# Fitting an antibody to a helical face of a BRCT domain-containing protein

How can one binder cover exposed leucines and isoleucines while also satisfying the charged and polar groups around them? That is the problem posed by this mostly helical site on a BRCT domain-containing protein from Emticicia. All structures and outcomes here are computed predictions, with no binding experiments behind them.

Target sequence: MNNTEQLKQDMDKFLLDLGINNIFDKELYGSLKDTIVITLNKQTADEEFKTIVRDGLSQAKILISGHISSKNDFWIEDIENGYLAGKVLEIDSILEQI

Starting antibody Fv: VH: QVQLQQSGAELVRPGTSVKVSCKASGYTFTKDDIEWIKQRPGQGLEWIGVIIPVKDETNYNEKFRVKATLTADKSSSTAYMQLSSLTSDDSAVYFCARNFGEYWGQGTLVTVSA VL: DIVMTQAAPSVPVTPGESVSISCRSSKSIAAGPGIYFLFWFLQRPGQSPQVLIYRVSSRASGVPDRFSGSGSGTAFTLRISRVEAEDVGVYYCMQYHGGTATFGSGTRLEIK

Here is the predicted structure of the unmutated complex.
């Protein structure tokens, strides 16, 4: 499985858990972020890679922001300590680069 | 390699219960949900419910909330579905699936016969 | 309860042609603006189902690019270009909303 296929599979898994099960998988997010940031810094991202990142992270931002706004009980600790708001900022920073 | 191995076919009598197992291998059991799906002969797919091991949660299709009980044993990486008060309408193939349908078990035929 | 309707119970197709399979929800299934957890599955004769499409349009690993998904609101479409004999089977849409899921009624693809 190539790097772009693995990114897509991991992004789908992250979004499905986030939106369907109310799970923010911190380990998977970290892995996704590291892969994306490294690939962008090396300037090796093709258009397929960038499309997956743009679409996926835009959806993640919408879902996370919705959970923050609703003060959803599943997320209350990570809302109150600022963790999720910090992830939205990280996502915005990545999206500005692409 | 990820596999979901389901228990074998069951021939059971009305009014009894049956427990179908779904043994997972090739991944960390608590990373993914296990879902259960019913298919009567010649019919479509019906979603029964999901067990989410990392959260110790289950969600059910309301139609099956009384009929089915979903459990998991993390030490054996096995999910279970128990069907109670069996009737002929419960005769079907039952699938387990993981990661939102990315991987499916082979199905378990349950036949309820007097 | 959300009902998923596939209006065509079967669709005949000639190999090499393209086909579209429709799926409609009885209510909006949006999880957020523009976000739908709408899936497509194929069940070939005698086999377990396999996922083709996640989240409206994201192809699952190993699925050829001749399969594509689209839609929004309550109306969704699976398009299969250049249909091959191996594409025969029953296609189901499925949606997740509110912690539960519902399959569509299924559409059988038949080679004529």
């Amino acid at each position: 499985m190539n790097n772009t296929e693995q990114l897509k599979q991991d992004m789908d898994k992250f979004l499905l858990d986030l939106g369907i099960n109310n799970i923010f998988d911190k380990e998977l997010y970290g892995s996704l972020k590291d892969t994306i940031v490294i690939t962008l810094n090396k300037q090796t991202a093709d258009e397929e890679f960038k499309t997956i990142v743009r679409d996926g992270l835009s959806q993640a931002k919408i879902l996370i922001s919705g959970h923050i706004s609703s003060k959803n009980d599943f997320w209350i600790e990570d809302i109150e300590n600022g963790y999720l708001a910090g992830k939205v900022l990280e996502i915005d920073s990545i999206l500005e680069q692409i | 390699q990820v596999q979901l191995q389901q228990s074998g076919a069951e021939l059971v009598r009305p009014g009894t219960s049956v427990k179908v197992s779904c043994k997972a291998s090739g991944y960390t059991f608590t990373k993914d949900d296990i879902e259960w799906i019913k298919q009567r002969p010649g019919q479509g797919l019906e979603w029964i419910g999901v067990i989410i091991p990392v959260k110790d949660e289950t969600n059910y299709n309301e139609k099956f909330r009384v009929k089915a009980t979903l459990t998991a044993d993390k030490s054996s990486s096995t999910a279970y579905m128990q069907l109670s008060s069996l009737t002929s309408d419960d005769s079907a193939v039952y699938f387990c699936a993981r990661n939102f349908g990315e991987y499916w078990g082979q199905g378990t035929l349950v036949t309820v016969s007097a | 309860d959300i009902v998923m309707t596939q209006a065509a119970p079967s669709v005949p197709v000639t190999p090499g042609e393209s086909v579209s399979i429709s799926c409609r929800s009885s209510k909006s299934i949006a999880a957020g603006p523009g976000i739908y957890f709408l899936f497509w599955f194929l069940q070939r004769p005698g086999q377990s189902p396999q996922v083709l499409i996640y989240r409206v349009s994201s192809r699952a690993s190993g699925v050829p690019d001749r399969f594509s998904g689209s839609g929004s609101g309550t109306a969704f479409t699976l398009r299969i270009s250049r249909v091959e004999a191996e594409d025969v089977g029953v296609y189901y849409c499925m949606q997740y909303h509110g912690g539960t899921a519902t399959f569509g009624s299924g559409t059988r693809l038949e080679i004529k």

Numbering is sequential along each chain, and antibody residues are marked heavy-chain or light-chain. Each step starts from the best design so far and is judged against it.

## The hydrophobic patch and its charged border

Does heavy-chain K31R + light-chain F37I reduce affinity?

Prediction: Yes, sharply, and no reliable pose emerges. Light-chain F37 normally covers target L16, G19 and I20, while heavy-chain K31 pairs with target E27. Arginine preserves the charge, making the lost ring the likelier cause.

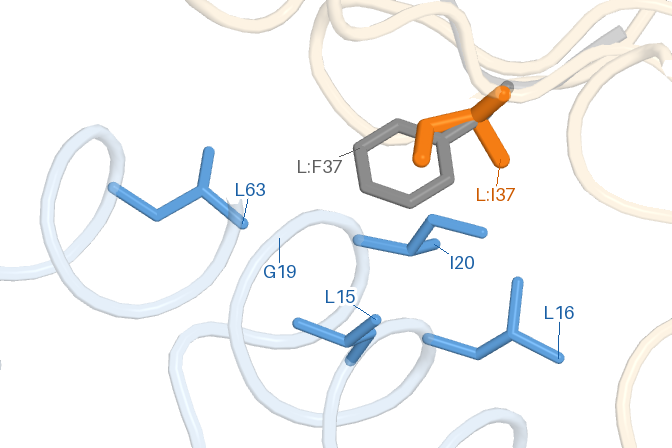
Light-chain F37I, overlaid on the earlier pose, with the old side chain gray, the new one orange, and target L16, G19, I20 and neighbours blue. Here and below, any dashes link polar atoms that lie close in one sampled model; the discussion ignores those that don't recur across predictions.

Is light-chain P33E + R55M expected to enhance or reduce affinity?

Prediction: Neither, and it is not kept. Methionine still touches target L15 and L16 but gives up arginine's salt bridge to D12 and hydrogen bond to Q59. Light-chain position 33 only grazes target I62 either way. The salt bridge appears dispensable in this pairing.

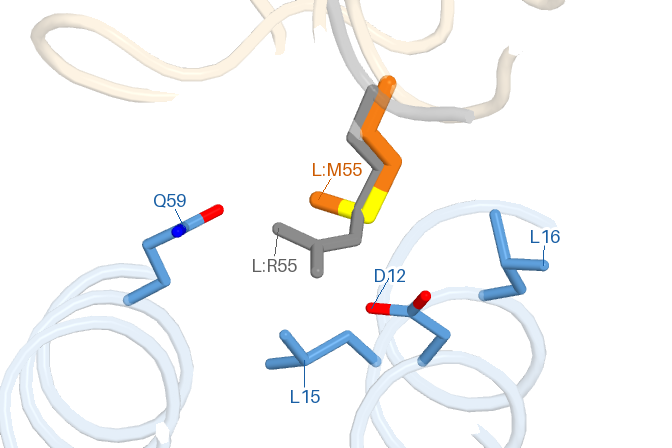
Light-chain R55M beside target D12, L15, L16 and Q59.

Is light-chain R55K + S58Q neutral for binding?

Prediction: No, it is strongly detrimental, leaving the pose uncertain. The original serine hydrogen-bonds to target K8 and D12. Glutamine may be too long there, or lysine's compact charge may sit poorly beside the target's leucines.

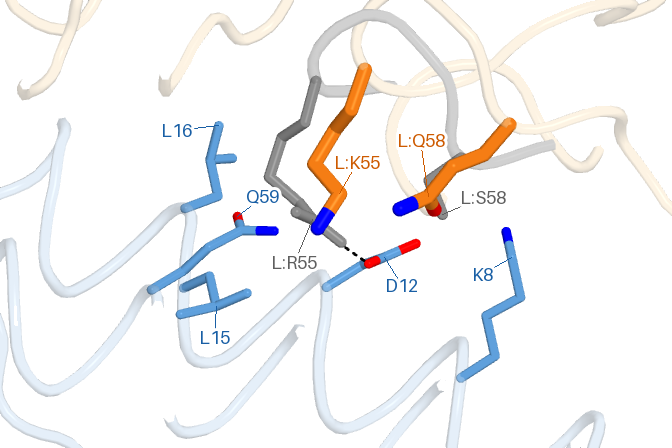
Light-chain R55K + S58Q beside target K8, D12, L15, L16 and Q59.

## The edges of the site

Heavy-chain V54I + E57Q: good or bad for binding?

Prediction: Neither, really; binding holds steady and the starting design stays. Before and after, these positions merely brush target I23 and F74, respectively, so their size and charge probably matter little.

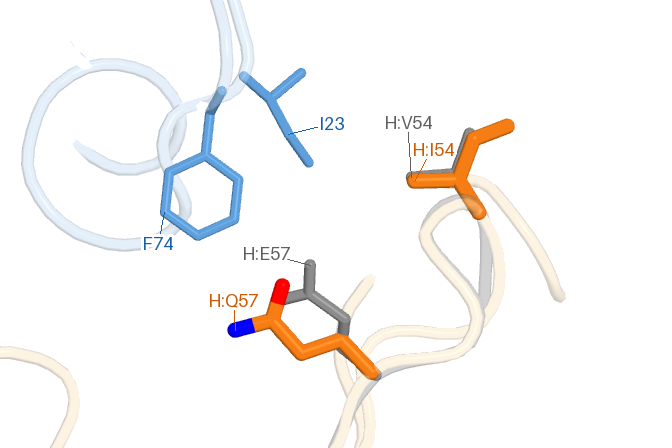
Heavy-chain V54I + E57Q near target I23 and F74.

Does light-chain G32Y + G99Q reduce affinity?

Prediction: No, affinity seems to increase, and both mutations are carried forward. Where glycine hardly reaches target I62, tyrosine lies against I62, L63, G66 and H67, hydrogen-bonding to H67 and the G66 backbone. The glutamine makes only glancing contacts, so tyrosine is the likelier contributor, though neither is tested alone.

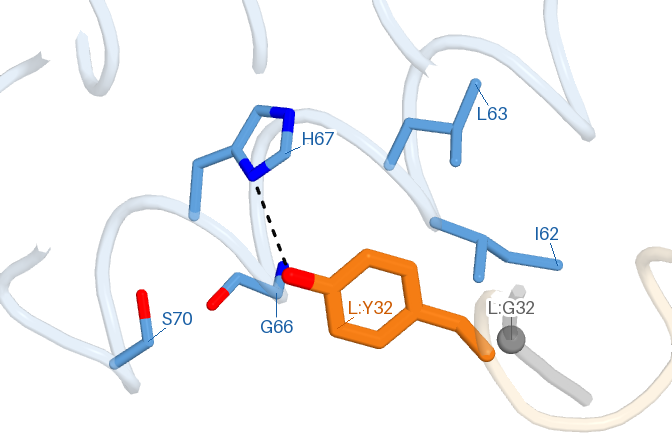
Light-chain G32Y beside target I62, L63, G66 and H67.

## The light chain across the helices

Should light-chain P33L + F37I + R55K enhance or reduce affinity?

Prediction: Reduce it greatly, with no dependable pose. The proline contributes little contact, but the phenylalanine and arginine both cover target L16. Changing them together may disrupt that hydrophobic fit.

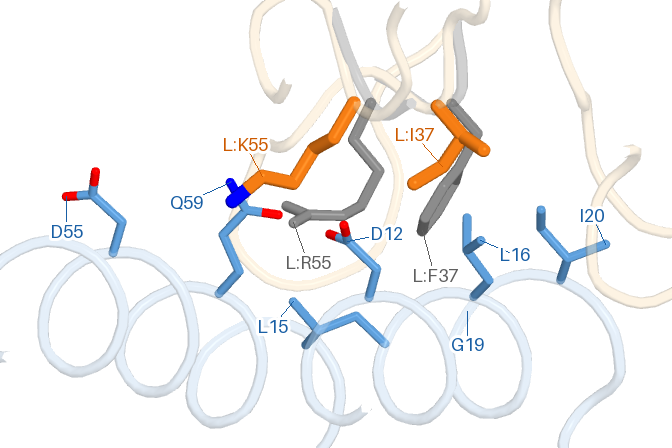
Light-chain F37I + R55K on the earlier pose, near target D12, L16, I20 and Q59.

Is heavy-chain I52T + light-chain R55Y a neutral change?

Prediction: No, it is highly detrimental, and the antibody cannot be placed reliably. Threonine offers less nonpolar surface than the isoleucine resting on target N21. A rigid tyrosine may not follow arginine's path among target D12, L15, L16 and Q59.

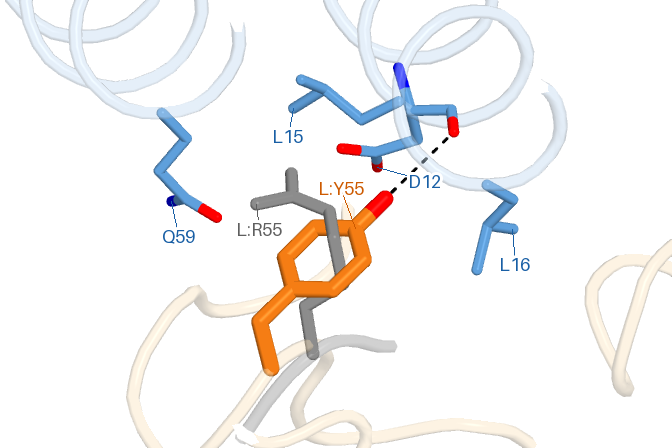
Light-chain R55Y beside target D12, L15, L16 and Q59.

Light-chain F37M + S61N: good or bad for binding?

Prediction: Binding drops steeply, with no convincing pose. In the best design so far, the phenylalanine also reaches target L63, and the serine hydrogen-bonds to target Q9. Methionine is hydrophobic but lacks a flat face, which may matter, although asparagine could share the blame.

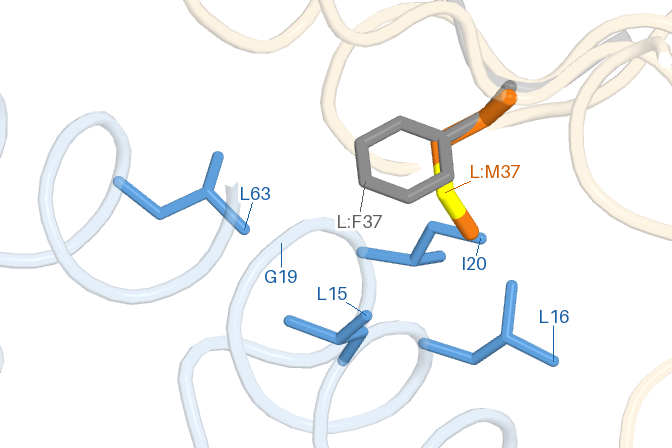
Light-chain F37M on the earlier pose, near target L16, G19, I20 and L63.

Does light-chain S58R + Q99W lower affinity?

Prediction: Yes, it seems to fall a long way. Arginine trades serine's hydrogen bonds for contact with target K8 and a salt bridge to D12, while tryptophan settles against target F74, which glutamine only skims. These plausible contacts do not explain the loss.

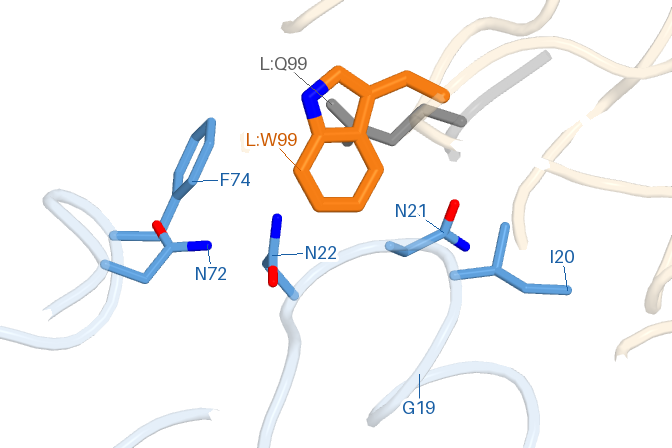
Light-chain Q99W near target I20, N21, N22 and F74.

Is light-chain R55Y + Q99D expected to enhance or reduce affinity?

Prediction: Reduce it severely, leaving the pose unresolved. Tyrosine again replaces the flexible arginine beside target L15 and L16, while aspartate adds charge at a lightly engaged position. The repeat suggests a ring fits poorly at light-chain 55, without proving it.

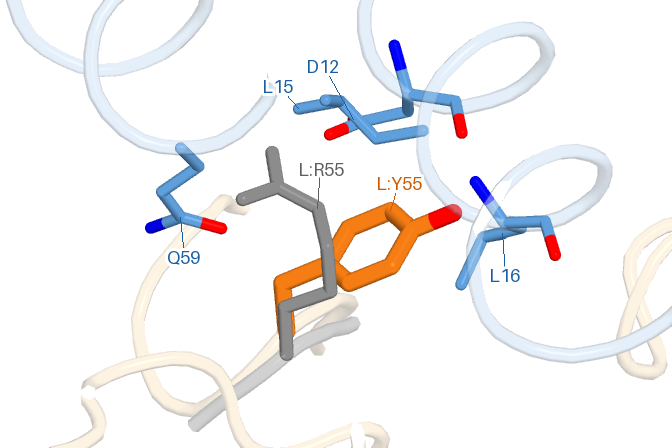
Light-chain R55Y on the earlier pose, near target D12, L15, L16 and Q59.

Is light-chain I35T + F37N neutral for binding?

Prediction: No, it is very damaging, and no trustworthy pose remains. The isoleucine normally rests against target Q59, I62 and L63, next to the patch under the phenylalanine. Smaller, polar replacements probably cover this largely oily surface poorly.

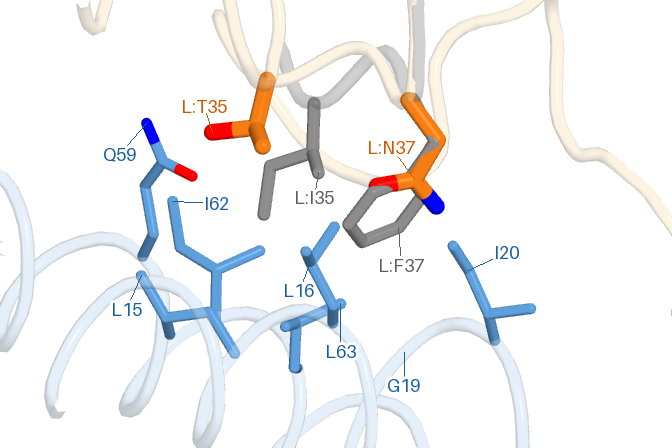
Light-chain I35T + F37N on the earlier pose, near target L16, I20, I62 and L63.

Heavy-chain K31L + light-chain I35N + light-chain F37Y: good or bad for binding?

Prediction: Binding falls sharply, with the pose in doubt. Leucine cannot keep lysine's salt bridges to target D25 and E27, and asparagine makes a hydrophobic contact polar. Tyrosine retains the ring but may bury an unpartnered hydroxyl. Any of these could contribute.

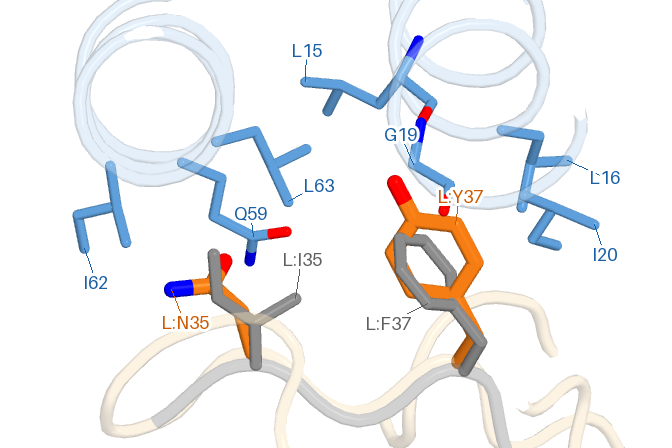
Light-chain I35N + F37Y on the earlier pose, near target L16, I20, I62 and L63.

## Around target N21 and the adjoining helix

Does heavy-chain D33P + light-chain T100L reduce affinity?

Prediction: No, it seems to rise, and both mutations are kept. Proline loses aspartate's hydrogen bond to target N21, and light-chain position 100 makes no consistent contact either way. Elsewhere, contacts shift: heavy-chain V54 and K55 gain packing against target I23 and F74, while heavy-chain K31 loses bonds to target K13 and E27. This mixed picture leaves the gain unexplained.

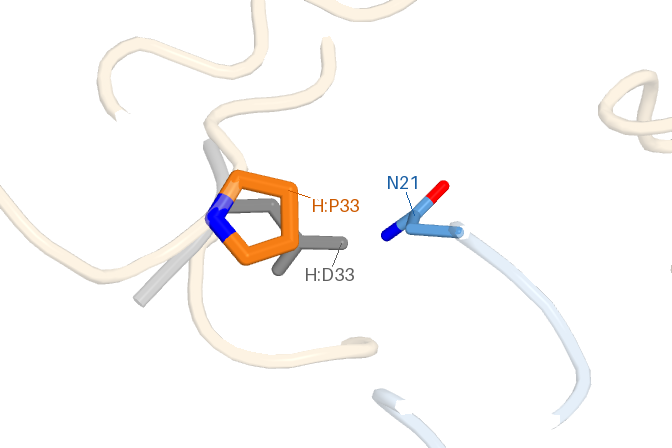
Heavy-chain D33P beside target N21.

Should heavy-chain F100Y + light-chain I29L + light-chain P33E enhance or reduce affinity?

Prediction: Enhance it, making this the best design so far. Tyrosine preserves the ring's packing against target L16, D17 and I20 and adds hydrogen bonds to D17 and N21. The light-chain mutations make little or no contact, so the hydroxyl is a plausible, though unisolated, explanation.

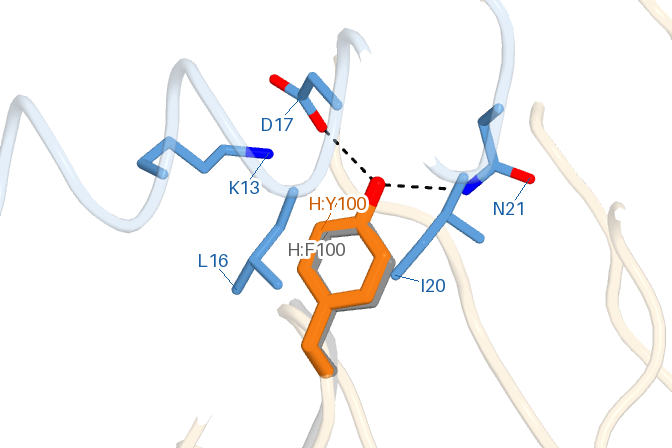
Heavy-chain F100Y beside target L16, D17, I20 and N21.

Is heavy-chain I52V + light-chain F39V + light-chain S58N neutral?

Prediction: No, it is detrimental and is not kept. The heavy-chain valine scarcely reaches target N21, and the light-chain valine loses phenylalanine's contact with target L16. Asparagine retains the hydrogen bond to target K8 but not D12. These losses probably add up.

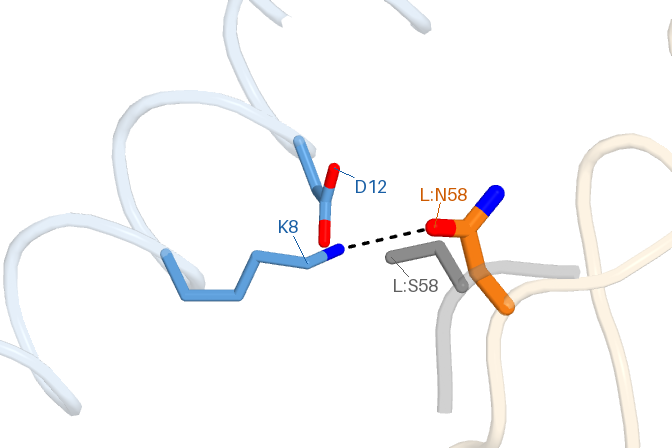
Light-chain S58N beside target K8 and D12.

Heavy-chain N99E + heavy-chain Y100K + light-chain I35H: good or bad for binding?

Prediction: Binding drops heavily, without a credible pose. Glutamate might pair with target K13, asparagine's former partner, but lysine removes both ring and hydroxyl next door. Histidine also brings polarity toward target I62 and L63. Lost hydrophobic fit is a likely cause.

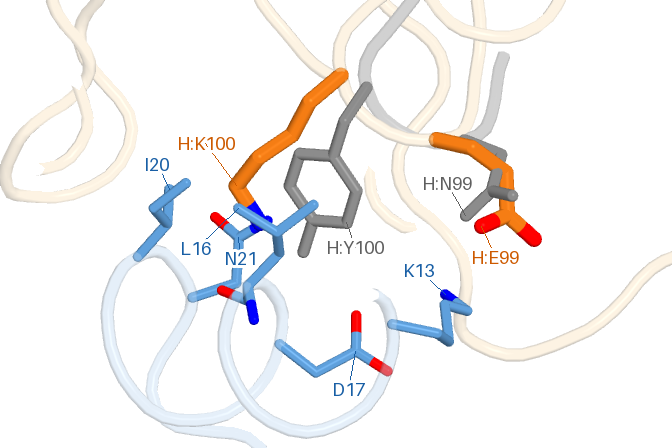
Heavy-chain N99E + Y100K on the earlier pose, near target K13, L16, D17, I20 and N21.

## The whole interface

The best design overall carries heavy-chain D33P + F100Y and light-chain I29L + G32Y + P33E + G99Q + T100L. It is predicted to bind far better than the start, with a confidently modelled interface.

Final sequence: VH: QVQLQQSGAELVRPGTSVKVSCKASGYTFTKDPIEWIKQRPGQGLEWIGVIIPVKDETNYNEKFRVKATLTADKSSSTAYMQLSSLTSDDSAVYFCARNYGEYWGQGTLVTVSA VL: DIVMTQAAPSVPVTPGESVSISCRSSKSLAAYEGIYFLFWFLQRPGQSPQVLIYRVSSRASGVPDRFSGSGSGTAFTLRISRVEAEDVGVYYCMQYHGQLATFGSGTRLEIK

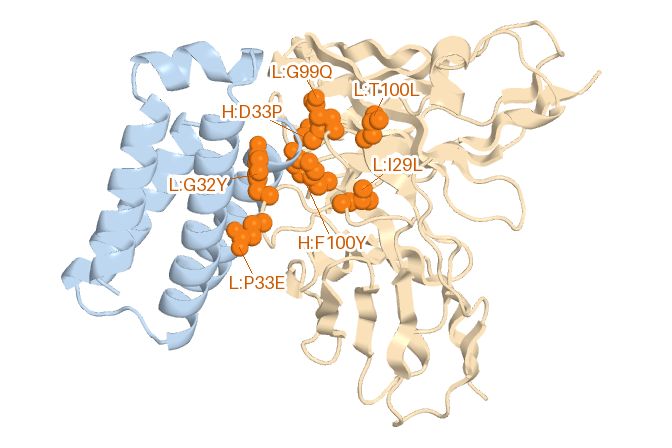
The final complex, with the target pale blue, the binder pale orange and the side chains that differ from the start as orange spheres.

What does this target want from a binder? The predictions favor aromatic cover over target L16 and I20, notably from light-chain F37 and F39 and heavy-chain Y100, with hydrophobic light-chain I35 against target I62 and L63. They favor tyrosine where a ring can pack and hydrogen-bond partners lie nearby, at light-chain 32 and heavy-chain 100.

Along the border, they favor heavy-chain K31 facing target D25 and E27, heavy-chain D32 facing target K13, and small, polar light-chain S58 between target K8 and D12. Light-chain 55 appears to suit a long, flexible arginine or methionine.

The predictions disfavor every tested combination that replaces light-chain F37 or I35, enlarges light-chain S58, or puts lysine or tyrosine at light-chain 55. Because the mutations always come in groups, these single-position preferences remain inferences.